Nanobody edits against a Woesebacteria hydrolase-like domain

The target is a KANL3/Tex30 alpha/beta hydrolase-like domain-containing protein from Candidatus Woesebacteria.

Target sequence: MNLILLGGNGVDNKDWIEEIELILKPYFKSTQIQYYDHWKSGTELINLNKEVDKLIKNINLKAKYIIFAKSVGSLVATKAIFDEKILPIKCFFVGVPVHWAYKHNFDINKWFKNLKVPLTIIQHTNDPITSAKELKIFLKAEGVINYNLVEWPGNDHFYKELDRIKTFVINTAK

Starting nanobody, the binder, numbered sequentially like the target: QVQLQESGGGLVQPGGSLRLSCAASGTSSSVFITGWYRQAPGKERELVASISWRGRLHYAESVEGRFTISRDNVKNTLYLQMNSLKPEDTAMYYCRDSSFDSWGQGTQVTVSS

Structure prediction before any mutation:
Amino acid sequence: MNLILLGGNGVDNKDWIEEIELILKPYFKSTQIQYYDHWKSGTELINLNKEVDKLIKNINLKAKYIIFAKSVGSLVATKAIFDEKILPIKCFFVGVPVHWAYKHNFDINKWFKNLKVPLTIIQHTNDPITSAKELKIFLKAEGVINYNLVEWPGNDHFYKELDRIKTFVINTAK
Amino acid sequence: QVQLQESGGGLVQPGGSLRLSCAASGTSSSVFITGWYRQAPGKERELVASISWRGRLHYAESVEGRFTISRDNVKNTLYLQMNSLKPEDTAMYYCRDSSFDSWGQGTQVTVSS
Repeated sequence: MNLILLGGNGVDNKDWIEEIELILKPYFKSTQIQYYDHWKSGTELINLNKEVDKLIKNINLKAKYIIFAKSVGSLVATKAIFDEKILPIKCFFVGVPVHWAYKHNFDINKWFKNLKVPLTIIQHTNDPITSAKELKIFLKAEGVINYNLVEWPGNDHFYKELDRIKTFVINTAK
Repeated sequence: QVQLQESGGGLVQPGGSLRLSCAASGTSSSVFITGWYRQAPGKERELVASISWRGRLHYAESVEGRFTISRDNVKNTLYLQMNSLKPEDTAMYYCRDSSFDSWGQGTQVTVSS
């Protein structure tokens, strides 16, 4: 099983997603991080369309793969699925950023609408971008039924529980 | 809940130096200030420098060699030492906290003769 890793918007998420890759690498056939262009150019915001196009050029679409995505990475994944450019076996999302997407005019409702790819989502109870309760309401409103929302205690959007995330992904990727 | 405050901006001549500070008021241990951004009038906000939780540094090409980011984890304060300042460094400078994805109010840096 191949693993595709998509980090959050800020360049500080580069280290976060690299640490996740490092601890997951022994448990997957291959692992691959998408390094966003704006992490190098220095603009604040991801260019979502360009990152989706880059994603499909850089992955083996004929192999079986799982997507692991942090925050904004979930927008890359869901837009790519919505555009019918990728079809992962399942997705693991950490900290889905509904209100951040609204603030920056990303059409997250459209990309999640009737999403059928199996989702496992880890969300802090009081994530300041989107609480677990708000996320559950969002998923139901958009007709997402094939999901497992895993609520962890917490009030931040950083998600420092890397070993716990690793154990959870390993146990549920089977 | 998290309030960030930048300080240390001002008017300076080309070639001068400034040191910016960013601190959280009423700080909890979960606040994690990771980066400096700037925005000039009519432009998008851009990354200036960041420091990861493991202490890895990242600088925009336009400032590398002139600016130094550092963090005092005891005081939970982020610093930006700006040397050899140029007119193109004129902007509002903001700090960012990764734990809450929050921003400060900004501090103005103006480089003009």

Nothing here is measured in a lab: the structures are computed, and each effect is judged by a predicted score for the interface.

Trial 1. We begin with leucine in place of Asp101, in the binder's CDR3, and the predicted effect is negative. The aspartate only grazes the target's Trp100 and Ile129, whereas leucine rests against Ile129, a reasonable hydrophobic match. Nearby, though, the binder's Ser98 loses its hydrogen bond to target Asp12, and its Phe100 leaves target Pro128. Those losses may outweigh the gains. The starting design remains the current lead.

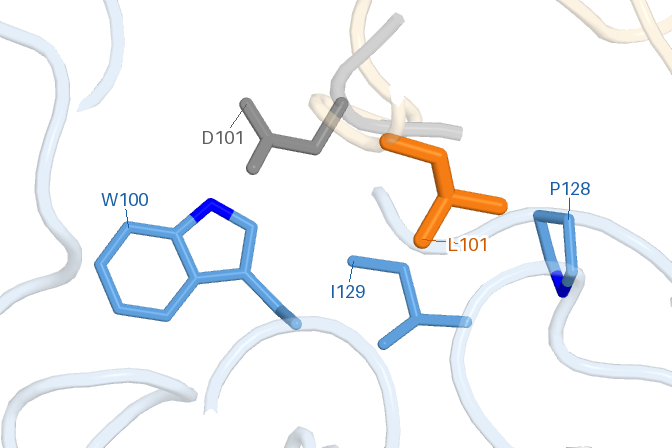
Leucine in place of Asp101 near target Trp100, Pro128 and Ile129, with the old side chain gray, the new one orange and target residues blue. Here and below, any dashes link polar atoms that lie close in one sampled model; the discussion ignores those that don't recur across predictions.

Trial 2. With glycine in place of Ser28, in the binder's CDR1, predicted affinity is essentially unchanged. Neither residue keeps steady contact with the target, so there is apparently little to lose. Serine stays.

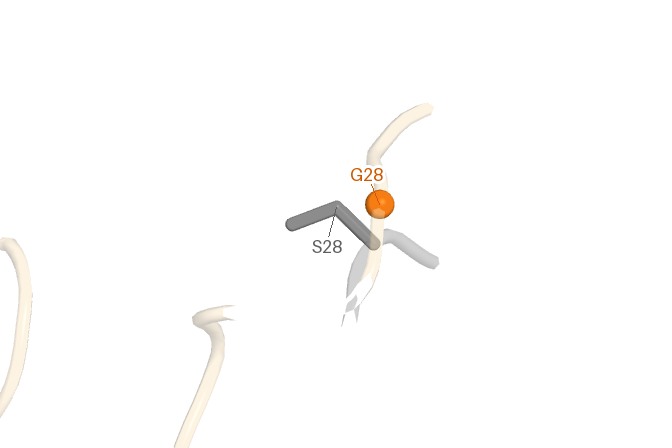
Glycine in place of Ser28, with no target residue close enough to draw.

Trial 3. Now CDR3 takes aspartate in place of Ser99 and leucine in place of Asp101. The modelled interaction gets much weaker. Ser99 makes a backbone-to-backbone hydrogen bond with the target's His157; aspartate gives that up, though still touching His157, and bonds with target Asn13 and Lys70. The pose shifts, and leucine meets target His99, Trp100 and Lys103. Leucine alone costs less, so the aspartate probably adds to the damage.

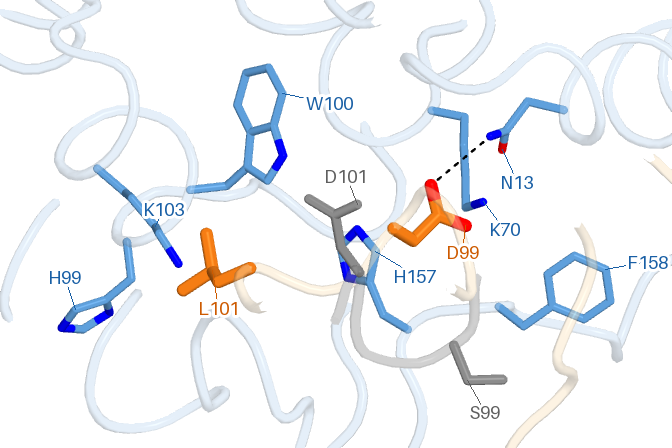
Aspartate in place of Ser99 and leucine in place of Asp101, with target Asn13, Lys70, Trp100 and His157.

Trial 4. The binder receives tyrosine in place of each of Ser30, Phe100 and Asp101, and threonine in place of Ser50. This design is inferior by the score. Tyr30, Thr50 and Tyr101 turn glancing contacts into closer ones with the target's Asn155, Val11 and Trp100–Ile129 patch, respectively. But position 100 moves from target Pro128 to Gly10, and the binder's Ser98 again releases target Asp12. Extra bulk seems not to compensate for a disturbed CDR3.

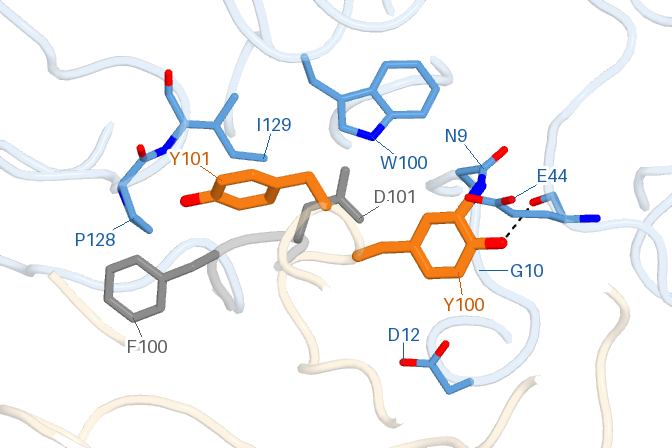
Tyrosine in place of Phe100 and Asp101, with target Gly10, Trp100, Pro128 and Ile129.

Trial 5. We try lysine in place of Arg56, arginine in place of His58, alanine in place of Ser99 and threonine in place of Phe100. Predicted affinity is higher. In CDR2, position 56 trades a salt bridge with the target's Glu18 for one with Asp15. Arg58 keeps histidine's contact with target Val11 and also pairs with Asp15, despite the positive Lys14 nearby, while the binder's Ser52 lets go of Asp15. In CDR3, Ala99 preserves the backbone bond to target His157, and Thr100 still covers Pro128. Better charge pairing is a plausible cause, though no edit is isolated. All four enter the current lead.

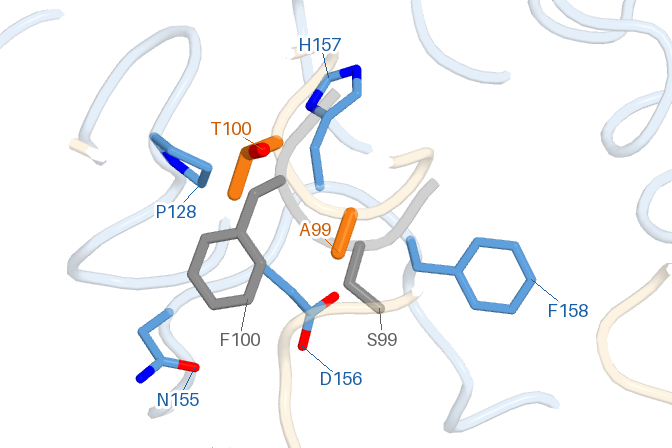
Alanine in place of Ser99 and threonine in place of Phe100, with target Pro128 and His157.

Trial 6. Next come proline in place of Val31, in CDR1, and leucine in place of Asp101. The modelled interaction gets stronger. Position 101 exchanges a hydrogen bond to the target's Trp100 for contact with Trp100, Ile129 and His157, whose rings and hydrocarbon suit leucine. The binder's Phe32 also reaches target Lys160. Position 31 has no lasting contact either way, though proline may stiffen its loop. Since leucine alone hurts the starting design, the difference could lie in the proline or the edits from trial 5. Both new edits are carried forward.

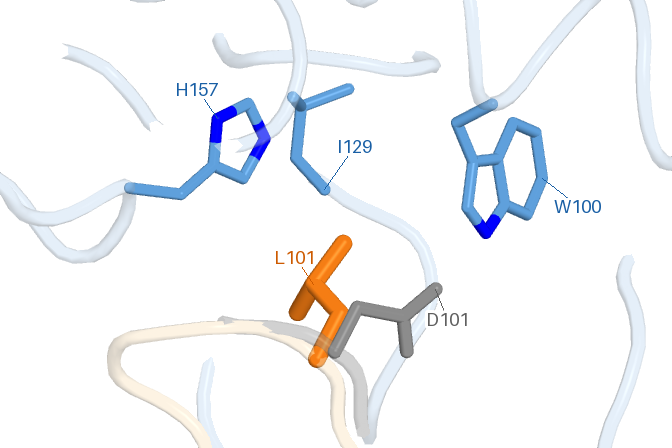
Leucine in place of Asp101, with target Trp100, Ile129 and His157.

Trial 7. Here we have tyrosine in place of Phe32, glutamine in place of Arg54, glutamate in place of Arg96 and leucine in place of Ser98. The predicted effect is strongly negative, and the binder cannot be placed reliably. In the current lead, Arg54 pairs with the target's Glu19, while Arg96 and Ser98 hold its Asp12. Removing those partners and bringing a negative charge toward Asp12 probably suits this acidic surface poorly.

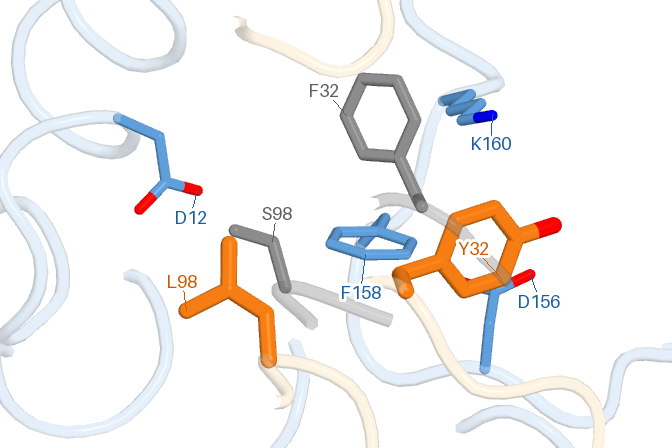
Tyrosine in place of Phe32 and leucine in place of Ser98, with target Asp12, Phe158 and Lys160.

Trial 8. With glycine in place of Ser50, tyrosine in place of Arg54, valine in place of Lys56 and leucine in place of Ala99, predicted affinity is far lower. No dependable pose emerges. Neutral side chains cannot reproduce the CDR2 salt bridges to the target's Glu19 and Asp15, and leucine may crowd the backbone bond to its His157.

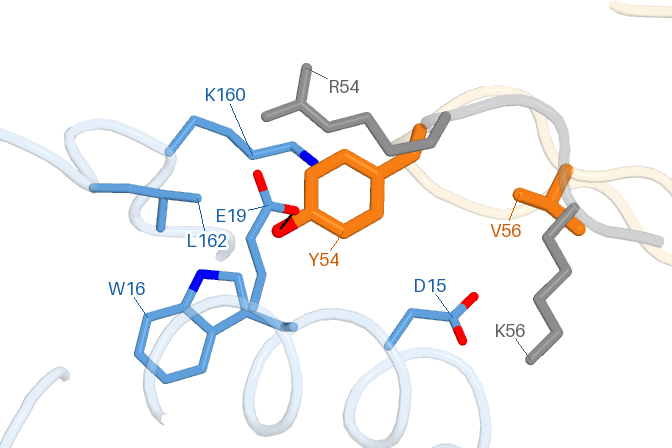
Tyrosine in place of Arg54 and valine in place of Lys56, with target Asp15 and Glu19.

Trial 9. Tyrosine in place of Phe32, together with asparagine in place of Arg58, is far inferior by the score. Tyr32 keeps the target's Phe158 but loses Lys160. Asparagine, short and neutral, forfeits the salt bridge to target Asp15 and only brushes Val11. The binder's Ser52 regains its hydrogen bond to Asp15, apparently a poor substitute, although the tyrosine may share the blame.

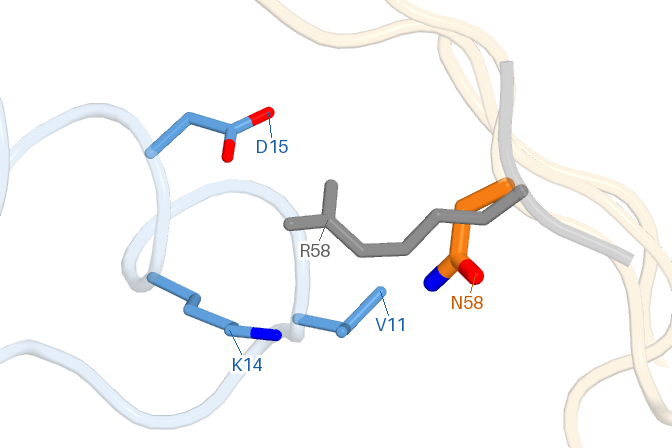
Asparagine in place of Arg58, with target Val11, Lys14 and Asp15.

Trial 10. We put valine in place of Trp53, in CDR2, and asparagine in place of Ala99. The modelled interaction becomes much weaker. Tryptophan spans the target's Phe158, Lys160 and Leu162 and hydrogen-bonds to Glu19; the smaller valine reaches only Phe158 and Lys160. Asn99 still bonds to the backbone of target His157, but the backbone-to-backbone pairing is gone. The binder's Arg45 and Arg96 also lose their salt bridges to target Glu44 and Asp12, suggesting a widespread loosening.

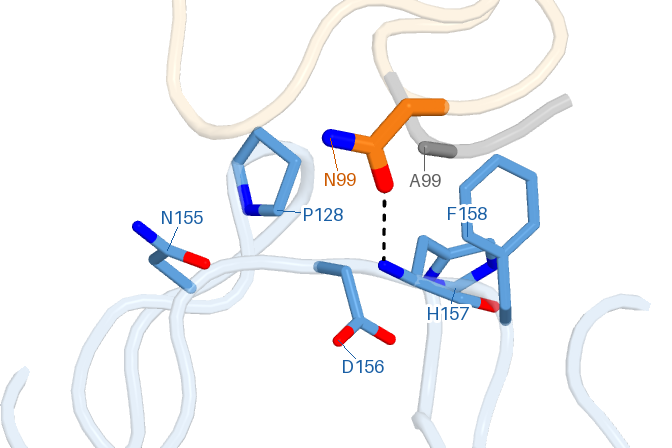
Asparagine in place of Ala99, with target Asp156, His157 and Phe158.

Trial 11. Threonine in place of Ser29, in CDR1, makes no appreciable difference to the score. It adds a hydrogen bond to the backbone of the target's Asn155, where serine has no stable contact, while the binder's Phe32 slips off target Lys160. These small changes may cancel, and we keep serine.

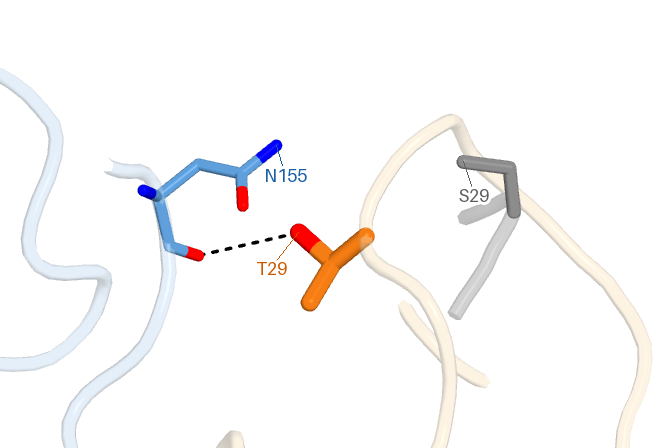
Threonine in place of Ser29, with target Asn155.

Trial 12. This trial combines aspartate in place of both Ser29 and Ala99, leucine in place of Phe32 and phenylalanine in place of Thr100. Predicted affinity is much lower. Asp99 loses the backbone pairing with the target's His157 and sits near its Asp156, where like charges should repel. Asp29, Leu32 and Phe100 find no steady partner, so positions 32 and 100 surrender target Phe158 and Pro128. The charge clash may be what unsettles both loops.

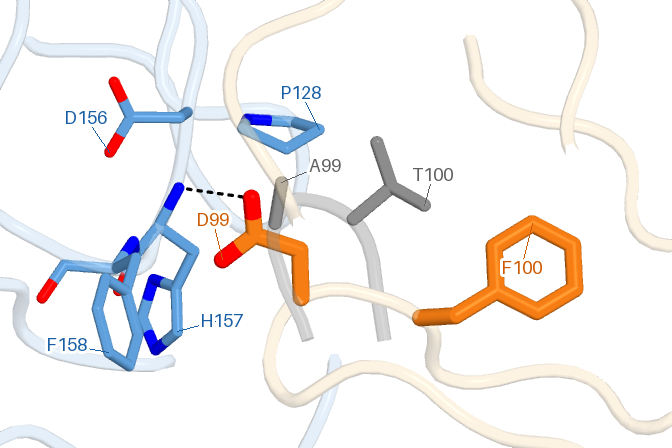
Aspartate in place of Ala99 and phenylalanine in place of Thr100, with target Pro128, Asp156 and His157.

Trial 13. Consider arginine in place of Ser50, serine in place of Trp53, and glycine in place of both Ser98 and Leu101. The predicted effect is heavily negative, with no trustworthy pose. The binder sheds the side chains that cover the target's Leu162 and Ile129 patches, plus a hydroxyl that binds its Asp12. Lost surface and a floppier CDR3 are likely causes, and arginine may also be too large beside target Val11.

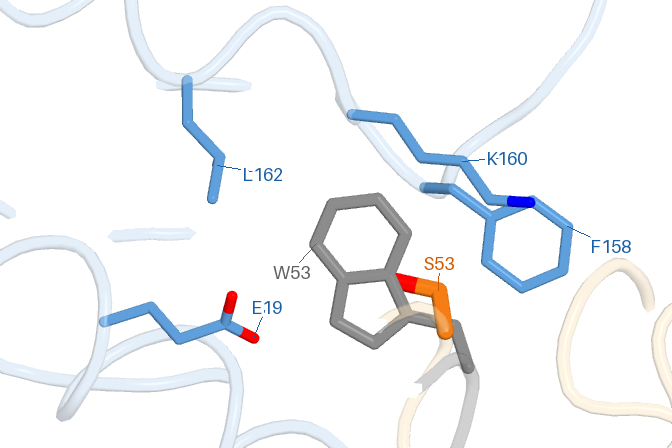
Serine in place of Trp53, with target Glu19, Phe158, Lys160 and Leu162.

Trial 14. Now we take tyrosine in place of Phe32, phenylalanine in place of both Arg58 and Ala99, and asparagine in place of Arg96. By the score, the result is greatly inferior. Phe58 lies against the target's Val11, Asp12 and Lys14, and Phe99 against its Pro128, Ile129, His157 and Phe158. Yet the salt bridges from positions 58 and 96 disappear, as does the backbone bond at 99, and the binder's Thr100 leaves target Pro128. Broad aromatic contact seems unable to replace those specific pairings.

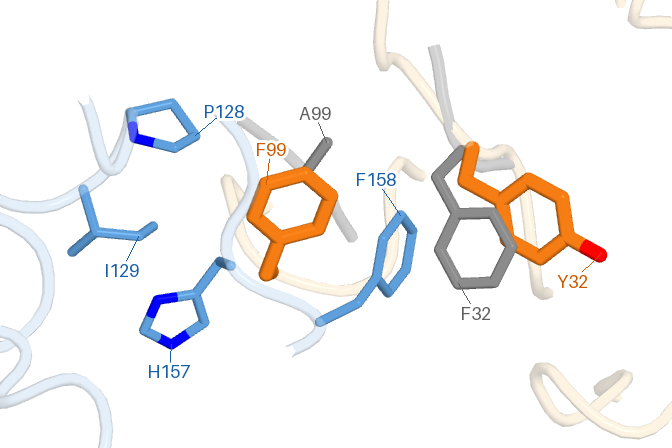
Phenylalanine in place of Ala99 and tyrosine in place of Phe32, with target Pro128, Ile129, His157 and Phe158.

Trial 15. We revisit glycine in place of Ser28, now on the current lead, and the predicted effect is neutral. Glycine's backbone hydrogen-bonds to the target's Asn155, which the binder's Ser29 also touches. As in trial 11, added contact there brings no clear benefit, so the edit is dropped.

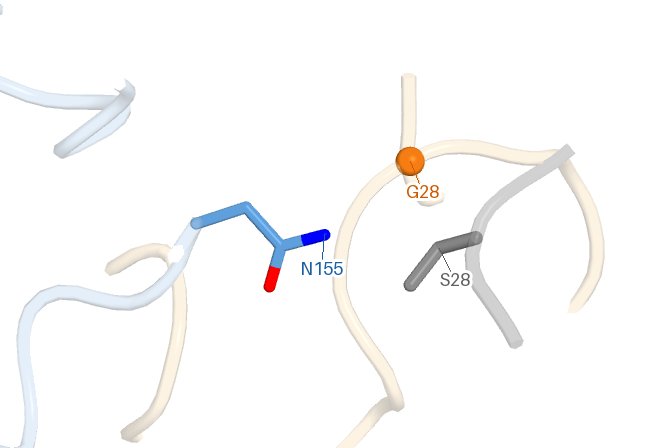
Glycine in place of Ser28, with target Asn155.

Trial 16. The edits are asparagine in place of Ser52, methionine in place of Arg54, glycine in place of Arg58 and tyrosine in place of Ser98. The modelled interaction gets far weaker, and the binder's placement is uncertain. CDR2 again loses positive partners for the target's Glu19 and Asp15, while tyrosine may be too bulky to bond with its Asp12 as serine does.

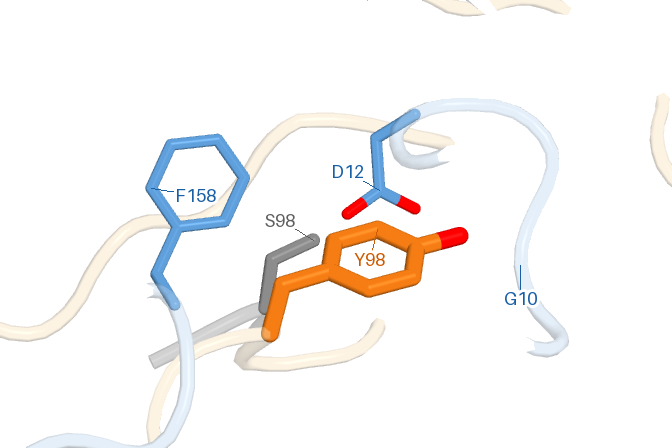
Tyrosine in place of Ser98, with target Gly10, Asp12 and Phe158.

Trial 17. With isoleucine in place of Ala99 and asparagine in place of Leu101, predicted affinity is sharply lower. Without a credible pose, we can only reason from the old contacts. Branched isoleucine may obstruct the backbone's approach to the target's His157, and polar asparagine is a poorer match for its Trp100 and Ile129.

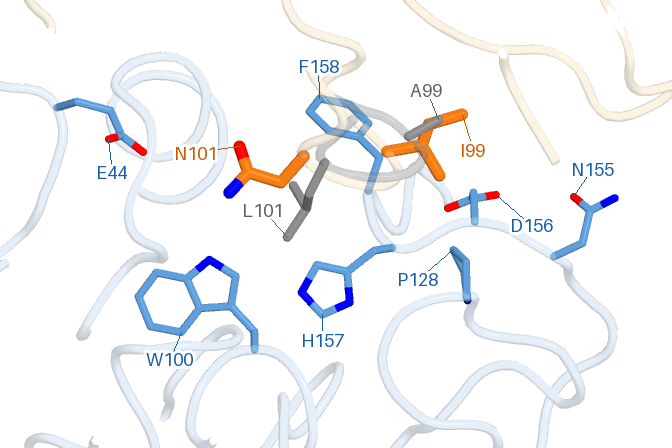
Isoleucine in place of Ala99 and asparagine in place of Leu101, with target Trp100, Pro128 and His157.

Trial 18. Leucine in place of Phe32, on its own, is superior by the score. The smaller CDR1 side chain keeps the target's Phe158 and releases Lys160, while the binder's Trp53 stops resting on target Glu19. These contacts do not explain the gain. It does suggest that the loss in trial 12 depends on the accompanying edits. Leucine joins the current lead.

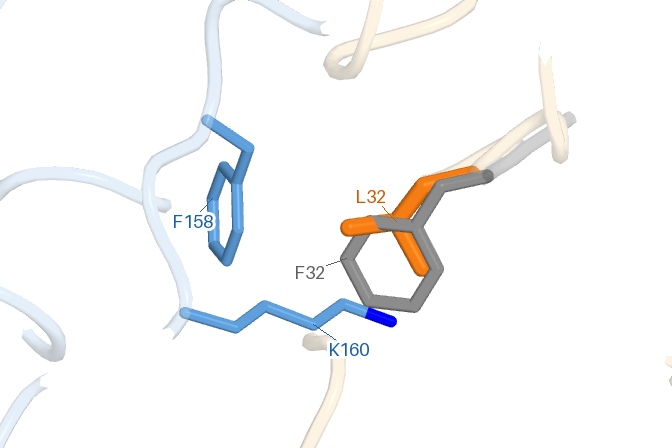
Leucine in place of Phe32, with target Phe158 and Lys160.

That design is the best overall, with a confidently modelled interface and far higher predicted affinity than the start. It carries Pro31, Leu32, Lys56, Arg58, Ala99, Thr100 and Leu101.

Final sequence: QVQLQESGGGLVQPGGSLRLSCAASGTSSSPLITGWYRQAPGKERELVASISWRGKLRYAESVEGRFTISRDNVKNTLYLQMNSLKPEDTAMYYCRDSATLSWGQGTQVTVSS

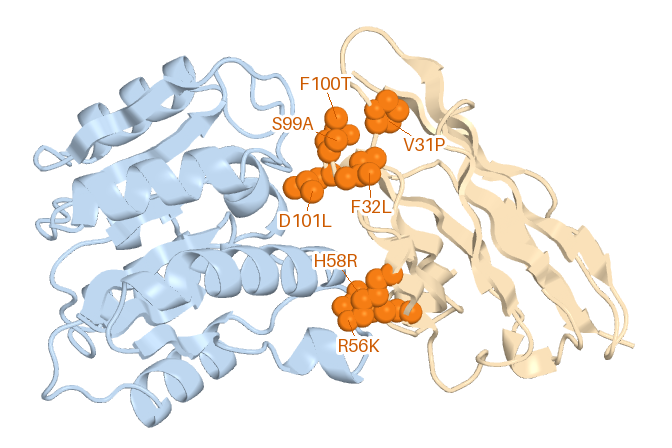
The whole final complex, with the target pale blue, the binder pale orange and side chains that differ from the start as orange spheres.

So what does this target want? The predictions favor positive side chains facing its acidic helical residues: binder Arg54 for Glu19, and Lys56 and Arg58 for Asp15. They favor a small hydrogen-bond donor, Ser98, beside target Asp12. Binder Arg96 also pairs with Asp12 in earlier leads, though not steadily in the final one. The unedited framework contributes too, with Arg45, Tyr37 and Trp103 around target Glu44, and Leu47 against target Val11 and Gly42.

On the target's nonpolar patches, the predictions favor a large aromatic at binder position 53, covering Phe158, Lys160 and Leu162, and leucine at 32 against Phe158. Leucine at 101 suits target Trp100 and Ile129, but only alongside the other retained edits. Position 99 appears to need alanine or serine, so that its backbone can pair with target His157, with Thr100 next door resting on target Pro128.

The predictions disfavor bulk or negative charge at 99, removal of the CDR2 positive charges, and shrinking Trp53, although all of that evidence comes from combined edits. Extra contacts from the binder's CDR1 to target Asn155 offer no clear predicted gain.